Scientist: What is the target, and where does the binder sit on it?

Colleague: It is phosphoribosyl-AMP cyclohydrolase, an enzyme of histidine biosynthesis. The site spans helices, strands and loops, and the binder is a three-helix miniprotein of 68 residues.

Scientist: Here is the target sequence: MIRPDFKKMNGLIPAIAQDAETGEILMMAYMNEEAWDKTLETGDVHYYSRSRQCLWHKGGTSGHTQTVKSIRIDCDDDTVVVLIDQIGGAACHKGYRSCFYRELKDGEVKECSPIVFDPKEVYK

And the starting design: GNYSEDEIFFAGLTEEQKRLFEKLQVAVVEFAVKLAKALGLSEEEAQELKRKFSLSFAKLFKEYVKNN

In silico complex, binder last:
Amino acid sequence: MIRPDFKKMNGLIPAIAQDAETGEILMMAYMNEEAWDKTLETGDVHYYSRSRQCLWHKGGTSGHTQTVKSIRIDCDDDTVVVLIDQIGGAACHKGYRSCFYRELKDGEVKECSPIVFDPKEVYK
Amino acid sequence: GNYSEDEIFFAGLTEEQKRLFEKLQVAVVEFAVKLAKALGLSEEEAQELKRKFSLSFAKLFKEYVKNN
Repeated sequence: MIRPDFKKMNGLIPAIAQDAETGEILMMAYMNEEAWDKTLETGDVHYYSRSRQCLWHKGGTSGHTQTVKSIRIDCDDDTVVVLIDQIGGAACHKGYRSCFYRELKDGEVKECSPIVFDPKEVYK
Repeated sequence: GNYSEDEIFFAGLTEEQKRLFEKLQVAVVEFAVKLAKALGLSEEEAQELKRKFSLSFAKLFKEYVKNN
């Protein structure tokens, strides 16, 4: 069975989330071996959160999960692209469709991804 | 992804509690997948079941942590 070379990357590989229908690049995060295994086992994308130092079920607190459609592994086995359906529409915590919503072109910065975040403010 | 929602959810939790939550949340998703297979659910039904279990667990975890 094909799997990324986690040892080469000190246990973490880049994982790029790409919209399976449009081809849009939505975000990048990291997977350790456990995140890879859980992603395959559950069909929901899991990452390794460097800031929390633990496994991260993307969108599990909000329902805005990332359903796996297919996975591509690069020629050196050290990076993956996960083709997904982004539930809830926004991959970005700021509500944008893509985390890559700012474009630098010819010395100018423009927004290039729509805001699709569903506003809700529920505190416990 | 929904980093600001995560910041709100995790507010007031210790690092140990955050790691415990994520470990258990993953187990809940795995259970939902096994249940969907056992019941012969469609892919759409399975996705909804995973979502419902994940959200319900997150809510209950937060309630029990607040009450203890």

Colleague: Every structure and effect we discuss is predicted, and none comes from a measurement. Each round is compared with the working design, the best one so far.

Scientist: The first round changes the binder's Tyr3 to His, Glu5 to Thr, Arg19 to Tyr and Val26 to Asp. What happens?

Colleague: A predicted loss, with no reliable placement of the binder. Originally, Tyr3 rests on target His93, Glu5 grazes target Ser62, and Arg19 lies against target Cys54. Val26 nestles among the target's Lys38, His46 and Leu55, where burying a charge may be costly, though no mutation is isolated.

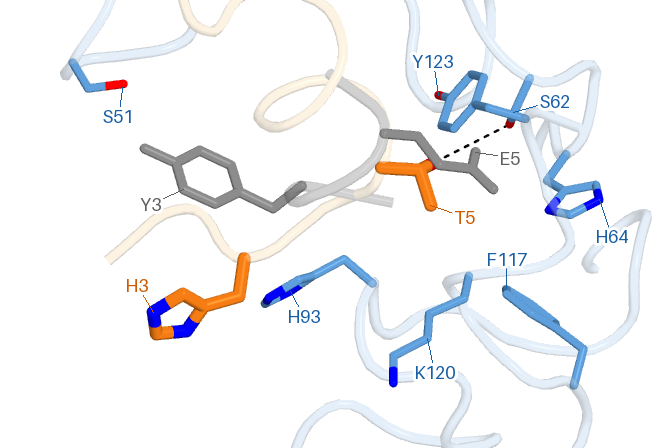
Glu5 to Thr and Tyr3 to His, with old side chains gray, new ones orange, and target residues, including Ser62 and His93, blue. In every panel, a dashed line is a polar contact in that particular model; the discussion ignores those that don't recur across predictions.

Scientist: What about Ser56 to Glu?

Colleague: Essentially no predicted change, so it is set aside. Neither side chain at this third-helix position makes lasting contact with the target.

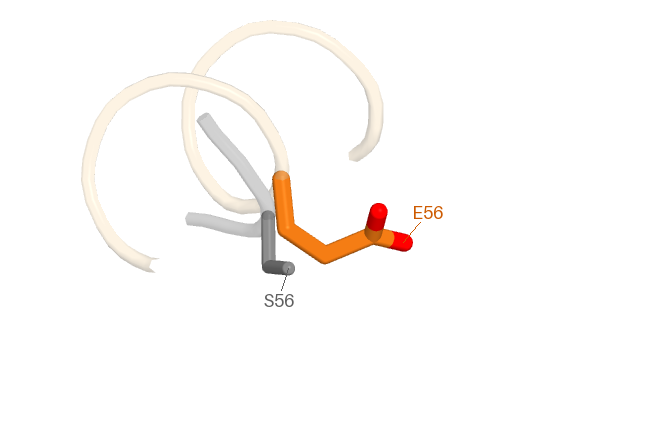
Ser56 to Glu, with no target residue near enough to draw.

Scientist: And Gln25 to Tyr?

Colleague: That is expected to hurt. Gln25, in the second helix, lies against target His57 and hydrogen-bonds to the backbone of target Gly60. A rigid ring probably fits poorly where the flexible amide reaches, but the variant's pose is too uncertain to tell.

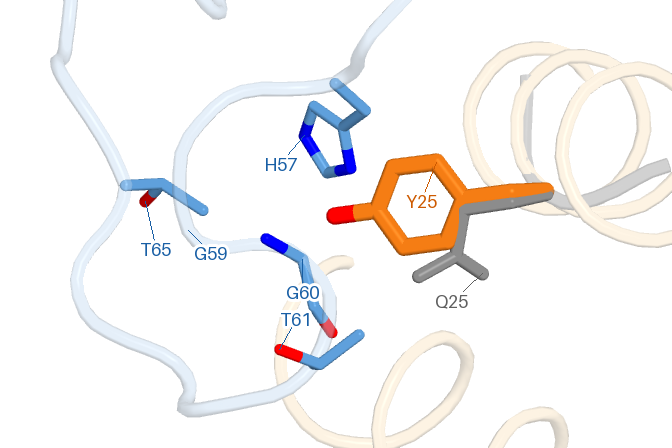
Gln25 to Tyr, overlaid on the earlier pose beside target His57, Gly60 and Thr61.

Scientist: How do Ser4 to Tyr, Phe9 to Leu and Ala58 to Tyr fare?

Colleague: They give a predicted loss and no dependable pose. Beforehand, Phe9 leans on target Thr61, while Ser4 and Ala58 just brush the target's His93 and Thr61, respectively. Leucine may cover less surface, or the tyrosines may crowd the interface.

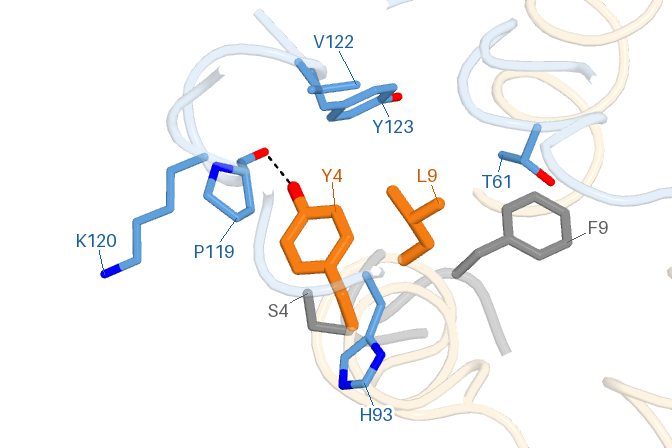
Ser4 to Tyr and Phe9 to Leu, with target Thr61, His93 and Tyr123.

Scientist: What comes of Glu22 to Tyr with Ser56 to Glu?

Colleague: A predicted gain, and both enter the working design. Glu22, in the second helix, has a salt bridge to target Arg52 and a hydrogen bond to the backbone of target His57, and touches target Cys54 and Trp56. Tyrosine gives up those polar bonds and lies against Arg52, Cys54 and Trp56. Since Ser56 to Glu alone is neutral, the likely cause is a broad ring suiting this patch.

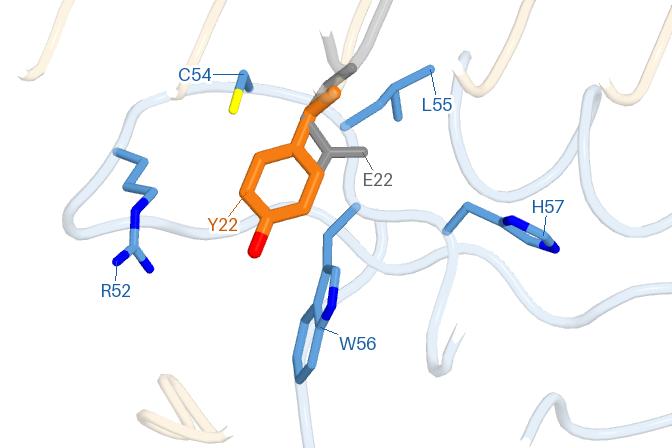
Glu22 to Tyr, with target Arg52, Cys54 and Trp56.

Scientist: Then Asp6 to Ser, Phe10 to Val and Tyr22 to Arg?

Colleague: A large predicted loss, leaving the binder's position uncertain. Asp6 normally hydrogen-bonds to target Thr61, and both Phe10 and Tyr22 contact target Arg52. An arginine replacing the tyrosine could repel Arg52, although any of the three mutations may contribute.

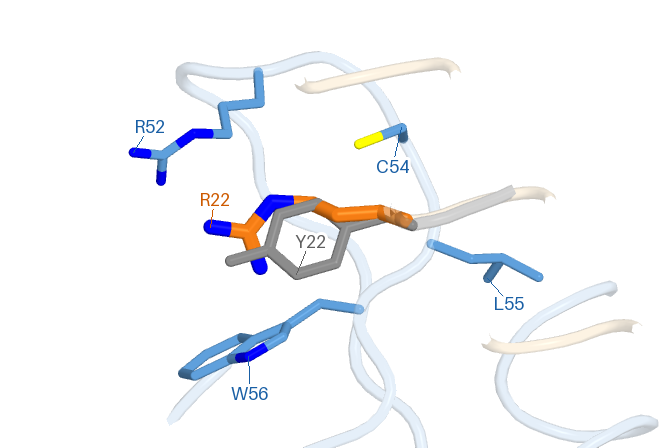
Tyr22 to Arg, overlaid on the earlier pose beside target Arg52, Cys54 and Trp56.

Scientist: What does Lys52 to Leu do?

Colleague: The prediction stays about level, and the working design stands. This third-helix position holds no stable target contact, whether charged or hydrophobic.

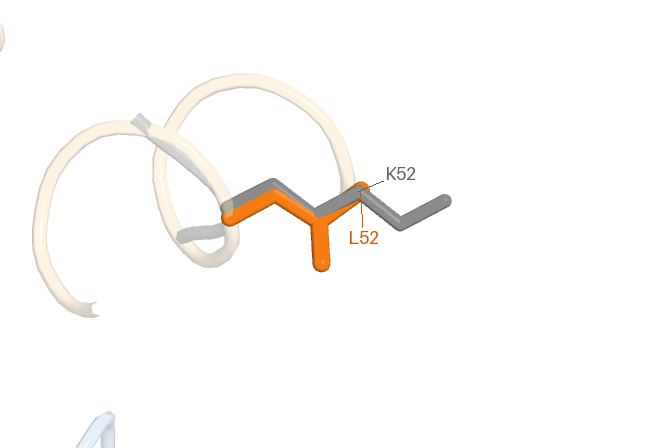
Lys52 to Leu, with no target residue within drawing range.

Scientist: And Lys23 to Glu?

Colleague: It is predicted to be neutral and is not kept. Neither residue steadily engages the target from this second-helix position, which may be why reversing the charge matters little.

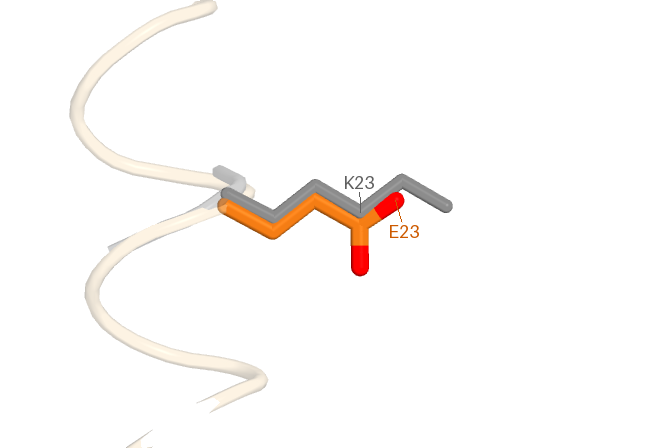
Lys23 to Glu, with no target residue close enough to show.

Scientist: How about Asp6 to Glu, Phe9 to Tyr, Gln25 to Val and Leu55 to Lys?

Colleague: They are expected to hurt badly, and no trustworthy pose emerges. All four original residues contact the target stretch from Gly60 to Gly63. Valine cannot make glutamine's side-chain hydrogen bond, and lysine brings charge where leucine packs, but their effects cannot be separated.

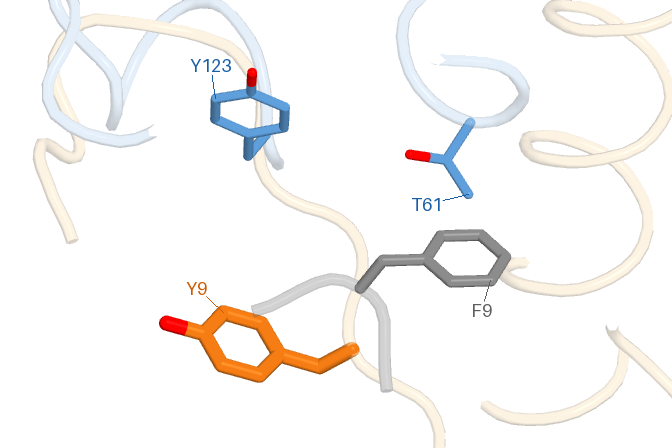
Phe9 to Tyr, overlaid on the earlier pose beside target Thr61 and Tyr123.

Scientist: What of Asp6 to Glu, Gln25 to Phe and Val33 to Ile?

Colleague: The predicted loss is large, with the pose unresolved. Bigger side chains might disturb Asp6's bond to target Thr61, Gln25's bond to target Gly60, or Val33's fit against target Thr42. All three variants replacing Gln25 fare worse, suggesting its amide matters, though only the tyrosine is tested alone.

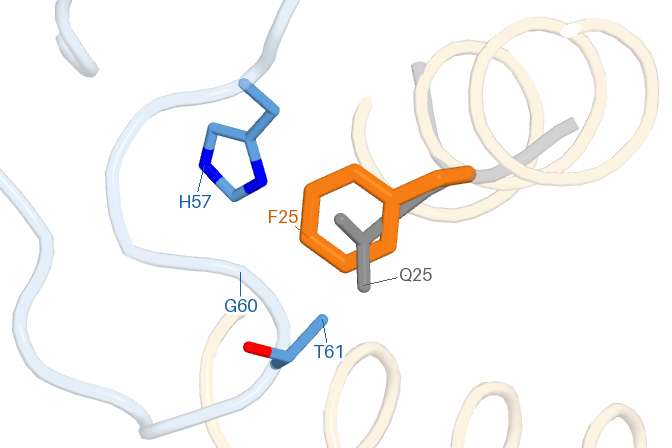
Gln25 to Phe, overlaid on the earlier pose beside target His57, Gly60 and Thr61.

Scientist: And Phe10 to Glu with Lys52 to Leu?

Colleague: No appreciable predicted change, so neither is adopted here. In the first helix, glutamate replaces the ring's packing against target Arg52 with a salt bridge, perhaps an even trade in this setting. Binder Leu52 still has no steady partner.

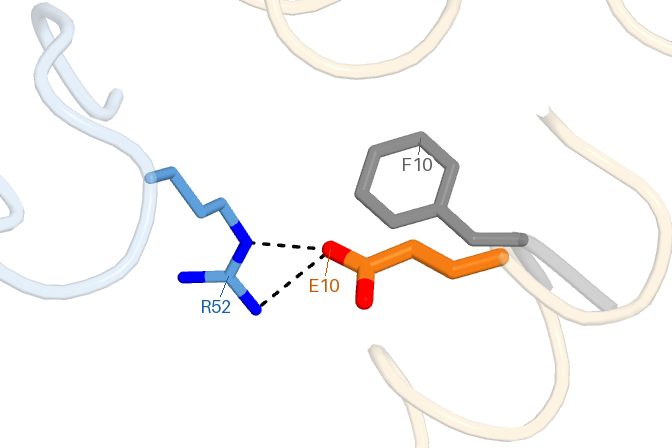
Phe10 to Glu, with target Arg52.

Scientist: What happens with Ser54 to Leu?

Colleague: It brings a predicted loss. Ser54, in the third helix, sits against target Gly60, and leucine reaches target His57 as well. However, binder Val26 loses its contact with target His46, so the extra bulk may disturb neighbouring packing.

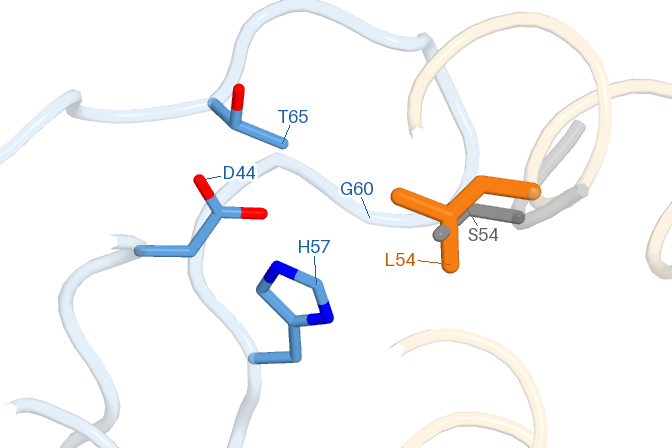
Ser54 to Leu, with target His57 and Gly60.

Scientist: Then Asn2 to His, Val29 to Asn and Glu30 to Gln?

Colleague: Together they are expected to hurt greatly, and the binder cannot be placed reliably. Asn2 has no stable contact, but Val29 fits against the target's Thr42 and His57, and Glu30 forms a salt bridge with target Lys38. Making the valine polar or removing that charge could each be costly.

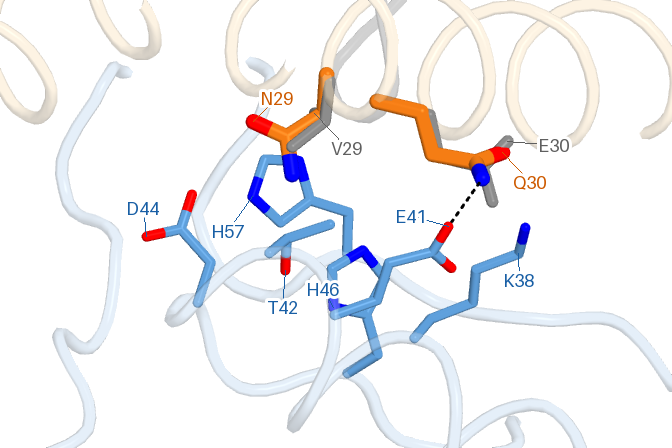
Glu30 to Gln and Val29 to Asn, with target Lys38, Thr42 and His57.

Scientist: How do Lys23 to Glu, Ala27 to Pro, Lys52 to Leu and Leu55 to Ile fare?

Colleague: The set is expected to help, and all four are carried forward. Glu23 now grazes target Cys54, while positions 27 and 52 remain without steady target contacts. Leu55 touches the target's Ser62 and Gly63, and isoleucine here touches just Ser62. These contacts do not explain the gain, and proline usually strains a helix. The mutations at 23 and 52 are neutral alone, pointing to the other two or to the combination.

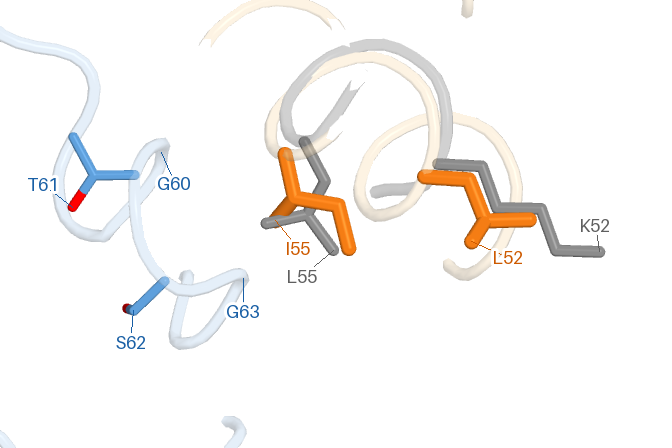
Leu55 to Ile and Lys52 to Leu, with target Ser62 and Gly63.

Scientist: What about Leu13 to Phe, Phe21 to Leu and Gln47 to Arg?

Colleague: A predicted gain, so all three join the working design. Loop position 13 has no lasting target contact either way, and Leu21 touches target Thr61 more lightly than phenylalanine does. Position 47 trades a hydrogen bond with target Thr67 for a positive charge near target Lys69. None of that looks favorable, so the benefit may be indirect: binder Asp6 gains a salt bridge to target Arg52, and binder Phe9 settles against target Tyr123, though other contacts disappear.

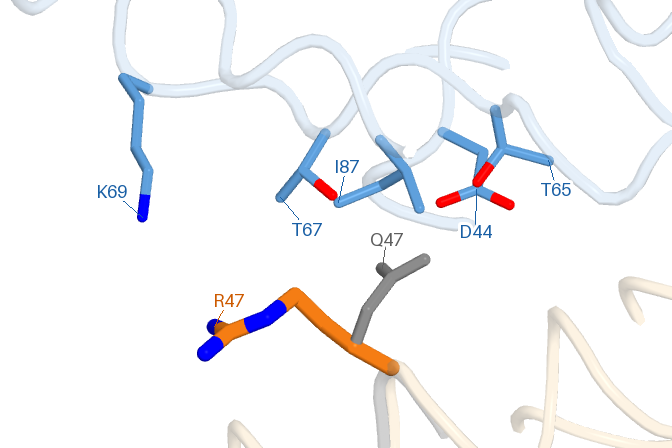
Gln47 to Arg, with target Thr67 and Lys69.

Scientist: And Phe10 to Glu by itself?

Colleague: This time it is expected to help, and it is kept. Phe10 by now only skims the target's Arg52 and Thr61, whereas glutamate forms a salt bridge with Arg52. There is less packing to sacrifice than in the earlier round, which may explain the different outcome. Binder Glu5 also gains a backbone hydrogen bond with target His93, while binder Asp6 loses its bridge to Arg52.

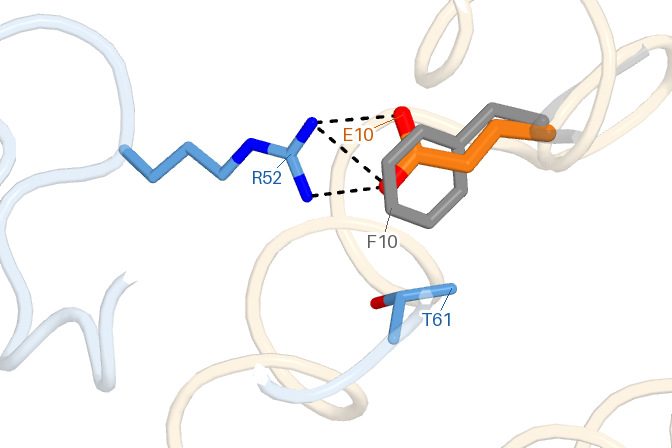
Phe10 to Glu, with target Arg52 and Thr61.

Scientist: Which design comes out best overall?

Colleague: That one, a large predicted gain over the start, with a confidently modelled interface. Its sequence is: GNYSEDEIFEAGFTEEQKRLLYELQVPVVEFAVKLAKALGLSEEEARELKRLFSIEFAKLFKEYVKNN

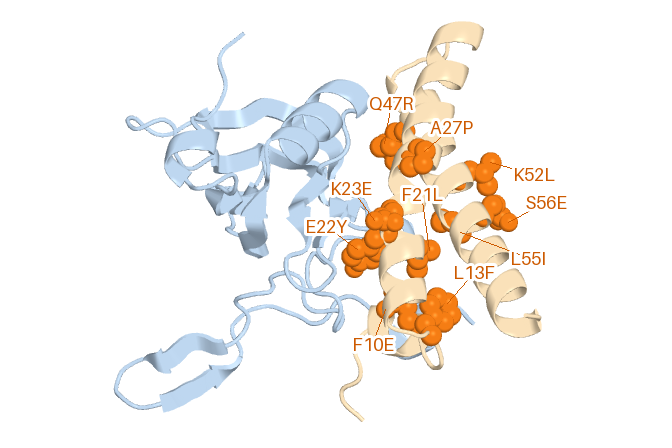
The final complex, with the target pale blue, the binder pale orange, and side chains that differ from the start as orange spheres.

Scientist: So what does this target want from a binder?

Colleague: The predictions favor an aromatic ring at binder position 22 against the target's Arg52, Cys54 and Trp56, and, depending on context, an acid at 10 pairing with Arg52. Near the target's Gly60 and Thr61, they favor a hydrogen-bonding glutamine at binder position 25 and a small residue at 54.

Less certainly, since the evidence comes from grouped mutations, they favor hydrophobic packing: Phe9 on target Thr61 and Tyr123, valines at 26, 29 and 33 along the target's His46, His57 and Thr42, and isoleucine or leucine at 55 beside target Ser62. Modelled salt bridges join binder Glu30 to target Lys38 and binder Lys50, which is never varied, to target Asp44.

They argue against extra bulk at binder positions 25 and 54 and, more tentatively, against positive charge at 22 or 55 and polar replacements for Val26 or Val29.